Interviewer: The target is a DUF6950 domain-containing protein from Pseudomonadota: MRHPDWQIRIITTIQAATERPFCWGENDCCLFVADVCLAACDKDPAAQYRGRYTTEIGAKRVLAKTHGSIEAALDALFVRVPIAMAQRGDALVFDGPNGITAGVMWAGQVWAMTEQGARPIPDQVPLIAWRVE

The starting nanobody is: DVQLVESGGGLVQAGGSLRLSCAASGFTFSEYVMYWGRQAPGKGREWVSGISGNGALTAYAKSVKGRFTISRDNAKNTLYLQMNNLKPEDTALYYCARLEKGPGLTTYWGQGTQVTVSS

Here is the predicted structure of the unmutated complex.
């Protein structure tokens, strides 16, 4: 169940992520989505691997030992919804300019981590959506 | 000293419009998420609309979406709420709020401006 003020919590989280560059283990694509989930409803899909890696290789190892994928971590906490029903604050896996990755829906846009921080991602194809609550 | 001063409230007939303003001073306005809240007499505070520091992200409570528009002018350090098609249930004290940076949701908010919508 989302906090009553979940929208402002998510906006604040996204803004913070836009202000910092990509950094494995601190501000990366999985942690961005997890931080939004945590802000919205106190559920952390990254709870078992947050703080346990500082590199891409480390991230892959920790993920393989826990859920196996970001999709599995999200499935453990949230229910999938049809793409057309995705709402503000819902998590997504999508096919974008740099391949398949995770993001957050907001006002018809998908937000995800880039090398320069969180940004809206153009030319993306949504693949899976979860109701974050 | 941080100040948020709301204005533009008043008495208006149902179906009418008002534009609220919030003059901000004492901080770097463009760095902060801002929002409008409201409180009707005898009721709890209700979140109305929010906007990110650079204006790229906006959000609205379901009860006001499509009728209200939040905006900001960072050059003038001013937050706005355009309220159209007002209804009696919109009657409340409206206040602007600055969301503090960090993990918590601590807010600094003004004294508010009264909006009264008559049927």

Designer: Every structure and outcome here is a computer prediction, and none has been confirmed by experiment.

Interviewer: The first trial is T58Y, in the binder's CDR2. What happens?

Designer: The modelled interface improves, and this variant becomes the parent for the next swap. The starting design has no reliable placement on the target, whereas this one settles with a backbone hydrogen bond between Y58 and target R88. The ring may help indirectly, by steadying that stretch of the binder.

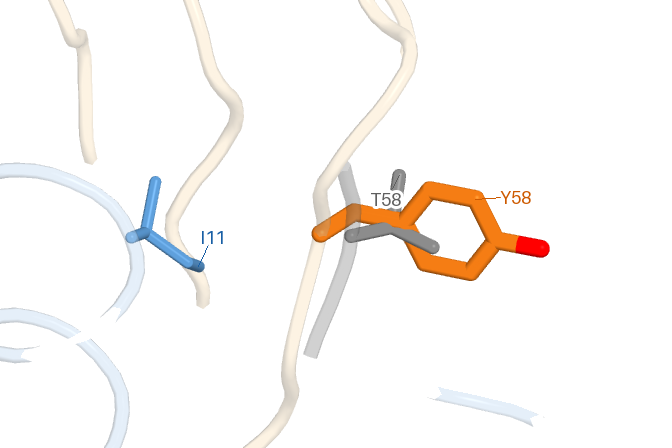
T58Y beside target I11, with the old side chain gray, the new one orange and the target blue. Each close-up shows one of several predicted models, with close polar atoms joined by dashes; the text counts only contacts that most of the models share.

Interviewer: What about G53H, in the same loop?

Designer: Predicted affinity decreases sharply. G53 has a backbone hydrogen bond to target Q15, and with histidine the binder no longer docks convincingly. There is probably little room for a side chain here.

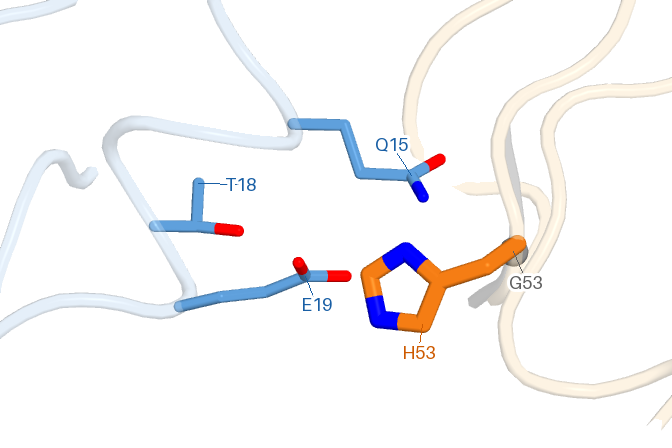
G53H with target Q15, T18 and E19.

Interviewer: And V33L, in CDR1?

Designer: That variant is far less likely to bind, by the model. V33 rests against I11 and Q15 on a target helix, while leucine leaves the binder's placement uncertain, perhaps because it is too long.

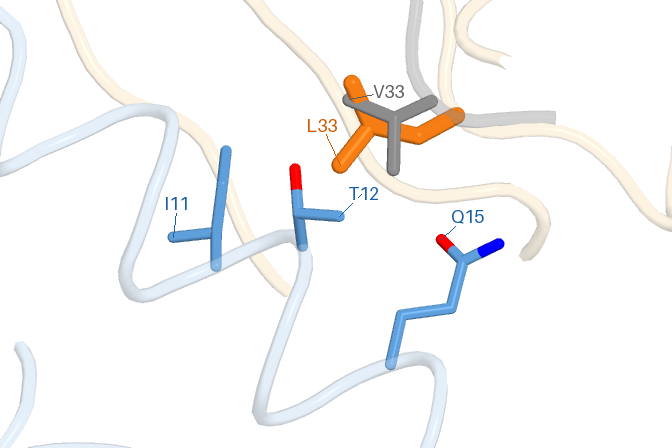
V33L with target I11, T12 and Q15.

Interviewer: How does Y58V compare with the parent?

Designer: It is expected to be a weaker binder, so Y58 stays. The backbone hydrogen bond to target R88 disappears, and valine only grazes target I11, R88 and W106. Binder L99 gains contact with target I8, but binder K65 comes close to R88, where the two positive charges may repel.

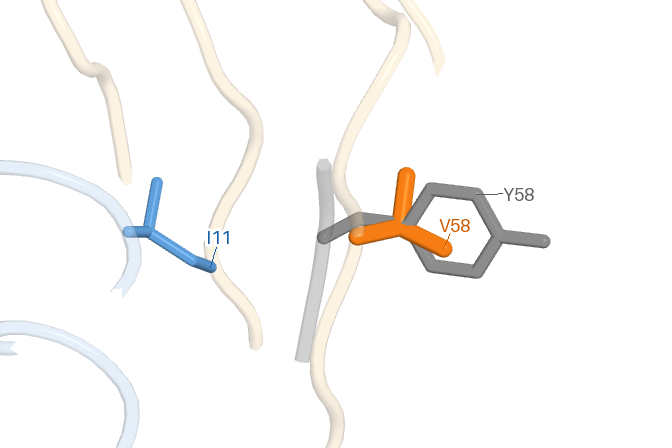
Y58V beside target I11.

Interviewer: What does S52F do in CDR2?

Designer: The modelled interface deteriorates badly. The small serine just brushes target I11 and Q15, and phenylalanine gives no dependable binding arrangement. Light contact does not necessarily mean there is space to fill.

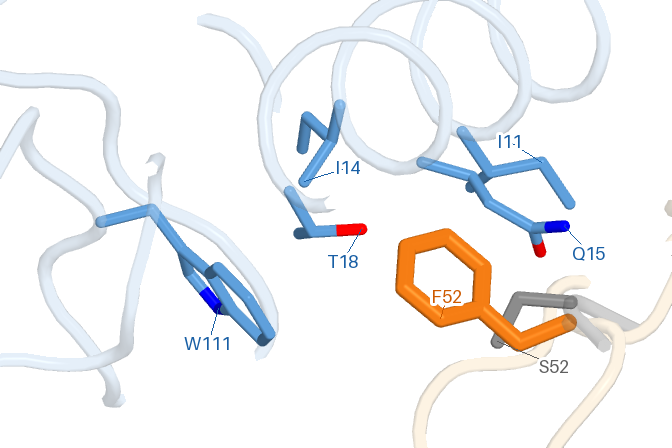
S52F with target I11, I14, Q15, T18 and W111.

Interviewer: Moving to CDR3, what about L105F?

Designer: Predicted affinity increases greatly, and the swap joins the parent. Leucine lies against target R9, whereas phenylalanine also reaches T12 and A39, so its broad ring seems to cover this surface better. Elsewhere, binder V33 picks up target T12, and framework W47 meets target D5 and hydrogen bonds to the backbone of target P4. A backbone hydrogen bond between binder Y60 and target Q7 is lost.

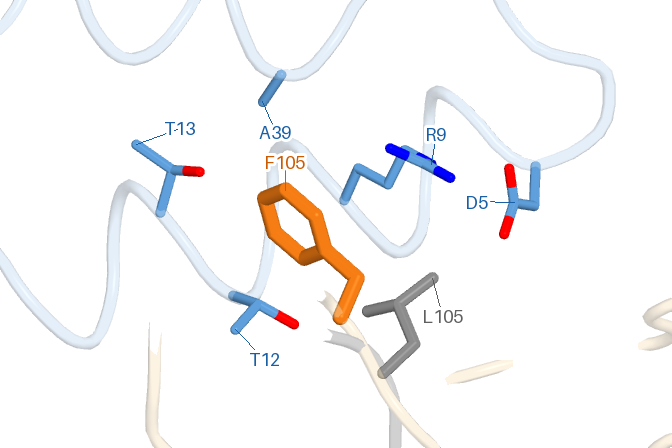
L105F with target R9, T12 and A39.

Interviewer: How does V33T fare?

Designer: The model makes it much less likely to bind. Threonine is about valine's size and forms hydrogen bonds to target T12 and Q15, but it keeps only the packing against T12, losing that against I11 and Q15. The new bonds probably cannot repay the lost hydrophobic contact and the cost of taking a hydroxyl out of water.

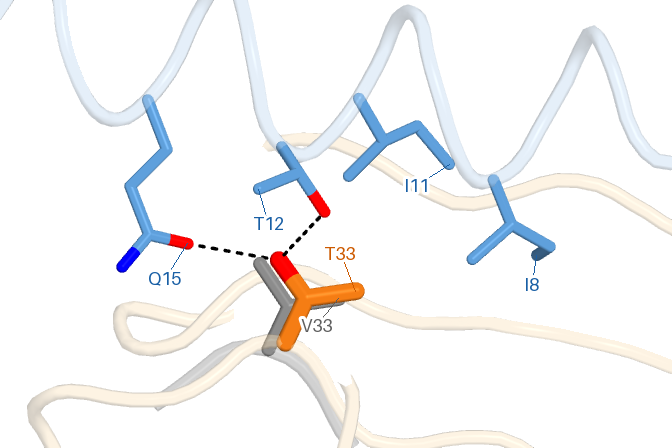
V33T with target I8, I11, T12 and Q15.

Interviewer: And L99V, in CDR3?

Designer: The modelled interface improves, so V99 is carried forward. Leucine contacts target I8, while valine sits against T12, one helical turn along. The shorter, branched side chain may fit more comfortably, though that exchange alone does not explain the gain.

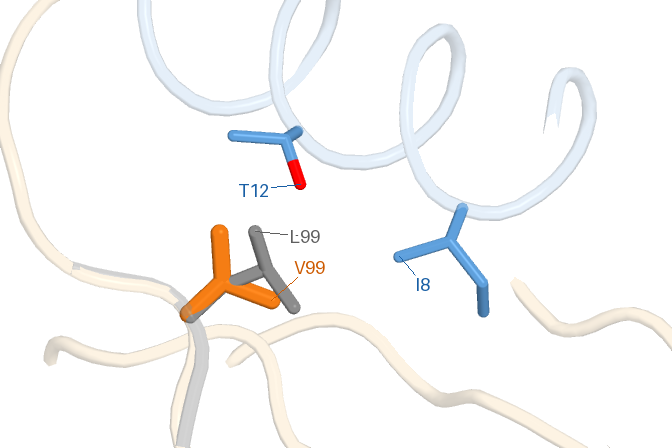
L99V with target I8 and T12.

Interviewer: What follows from F105V?

Designer: Predicted affinity decreases. Valine keeps the contact with target R9 but gives up T12 and A39, which supports the idea that the ring's reach matters.

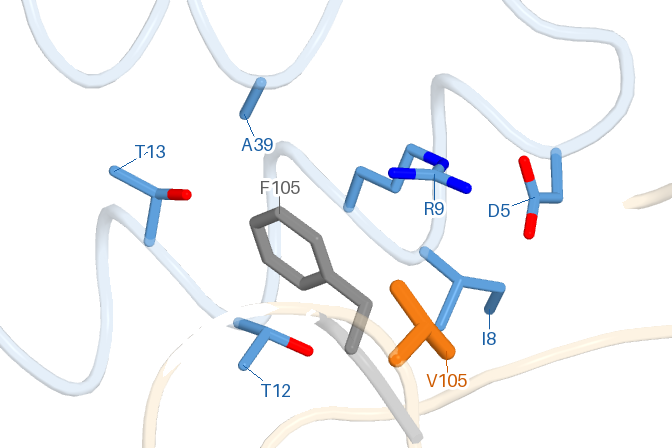
F105V with target R9, T12 and A39.

Interviewer: What about G50F, in CDR2?

Designer: A much weaker binder is expected. G50 lies just within reach of target I8 and I11, and with phenylalanine the model cannot place the binder with confidence. The ring likely takes space that the target helix needs.

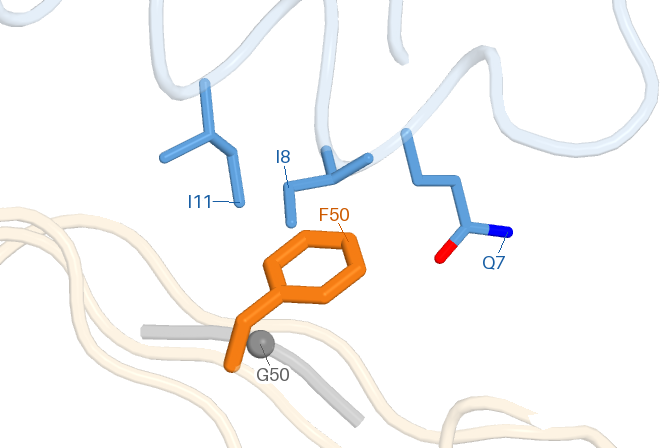
G50F with target Q7, I8 and I11.

Interviewer: G53A adds a methyl group. What is the result?

Designer: The modelled interface deteriorates severely. The backbone hydrogen bond to target Q15 survives, so the contacts do not explain it. Since histidine also does poorly, the loop may need glycine's small size or its unusual backbone angles.

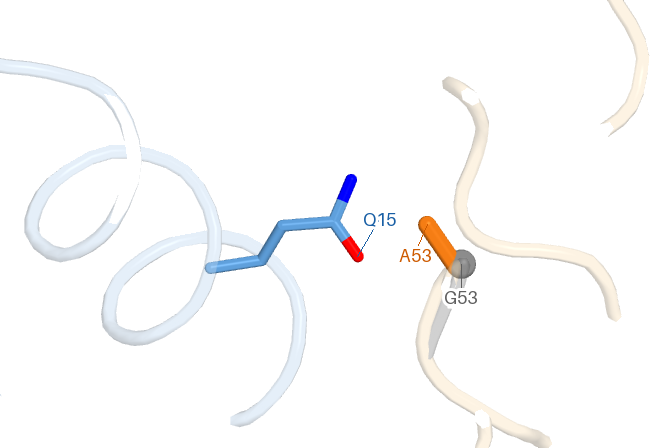
G53A beside target Q15.

Interviewer: And L57F, also in CDR2?

Designer: Predicted affinity decreases steeply. Both side chains touch the hydrophobic patch formed by target I11, I14, W106 and W111. With the partners unchanged, the cause is unclear, but a flat, rigid ring may match the patch less well than leucine.

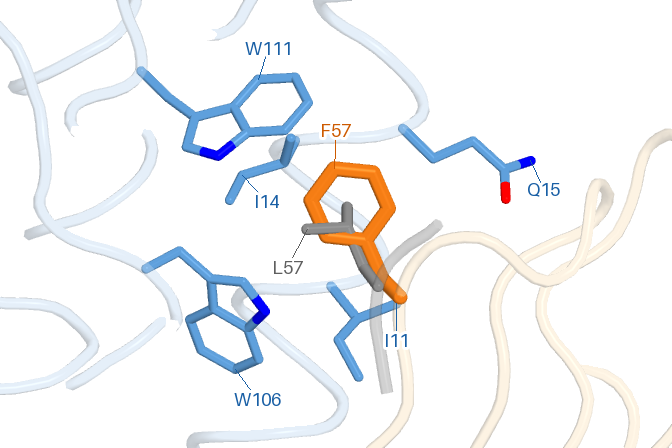
L57F with target I11, I14, W106 and W111.

Interviewer: What happens with F105R?

Designer: It is less likely to bind, by the model, and F105 remains. Arginine still lies along target R9 but loses T12 and A39. It also sets a positive charge beside that of R9, which probably adds repulsion.

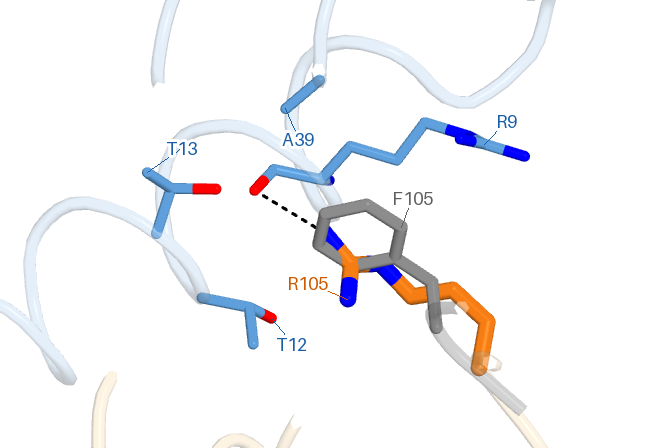
F105R with target R9, T12, T13 and A39.

Interviewer: How does S52L turn out?

Designer: It is expected to be a far weaker binder. Unlike serine, leucine presses against target I11, I14, Q15 and W111, and binder Y58 and A59 gain contacts with target W106. However, binder V33 loses target T12, and binder W47 loses its hydrogen bond to target P4. As with phenylalanine, the bulk may push the binder out of its preferred position.

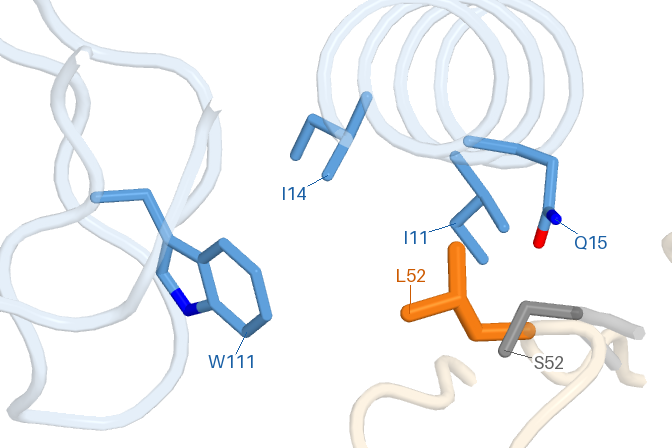
S52L with target I11, I14, Q15 and W111.

Interviewer: What about V33I?

Designer: Binding becomes far less likely, by the model. Valine nestles among target I11, T12 and Q15, yet one extra carbon leaves no trustworthy docked structure. Together with leucine and threonine, this suggests a site that needs both valine's size and its nonpolar character.

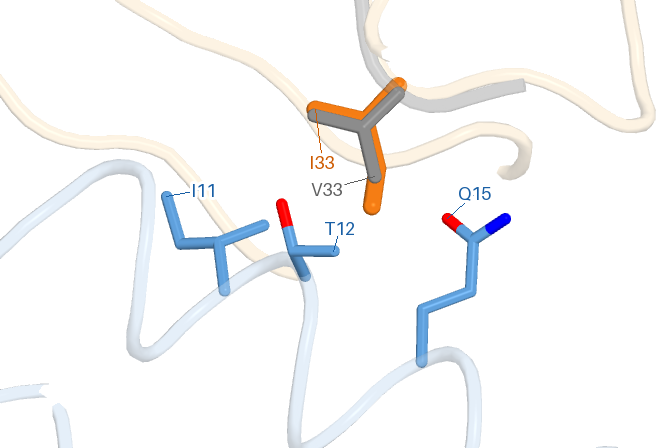
V33I with target I11, T12 and Q15.

Interviewer: And Y35L, in CDR1?

Designer: Predicted affinity increases, and the swap is kept. Tyrosine and leucine both rest on target I8, so the contacts offer no clear reason. A smaller aliphatic side chain may simply fit that isoleucine with less crowding.

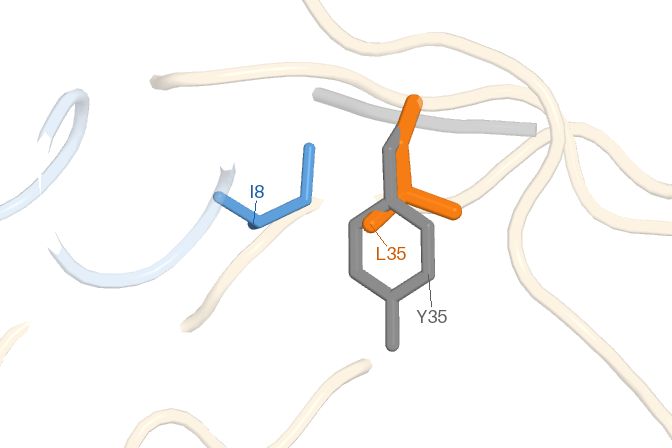
Y35L beside target I8.

Interviewer: Which design is best overall?

Designer: The one carrying T58Y+L105F+L99V+Y35L. Its interface is confidently modelled, and it is expected to be a far stronger binder than the start.

Its sequence is: DVQLVESGGGLVQAGGSLRLSCAASGFTFSEYVMLWGRQAPGKGREWVSGISGNGALYAYAKSVKGRFTISRDNAKNTLYLQMNNLKPEDTALYYCARVEKGPGFTTYWGQGTQVTVSS

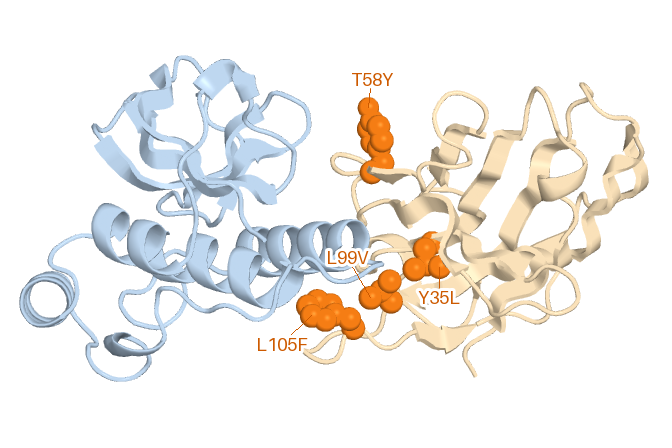
The whole final complex, with the target pale blue, the binder pale orange and the side chains of T58Y+L105F+L99V+Y35L as orange spheres.

Interviewer: What does this target want from a binder?

Designer: The predictions favor closely fitted nonpolar side chains along the target helix bearing I8, I11, T12 and Q15. On the binder, that means valine at 33 and 99, leucine at 35, and leucine at 57, which also reaches target W106 and W111. Aromatic rings are favored at 105, where phenylalanine spans target R9, T12 and A39, and at 58, where tyrosine accompanies a backbone hydrogen bond to target R88.

Around that core, binder W47 meets target P4, D5, Q7 and I8, binder A59 touches Q7, binder E31 and G53 have backbone hydrogen bonds to target Q15, and binder K101 forms a salt bridge with target E19. Of these binder residues, only G53 is varied in the trials.

The predictions also favor keeping binder G50, S52 and G53 small. They argue against a larger or polar residue at 33, phenylalanine at 57, valine at 58, and a short or positively charged side chain at 105. Added contacts appear to help only when the rest of the modelled interface keeps its fit.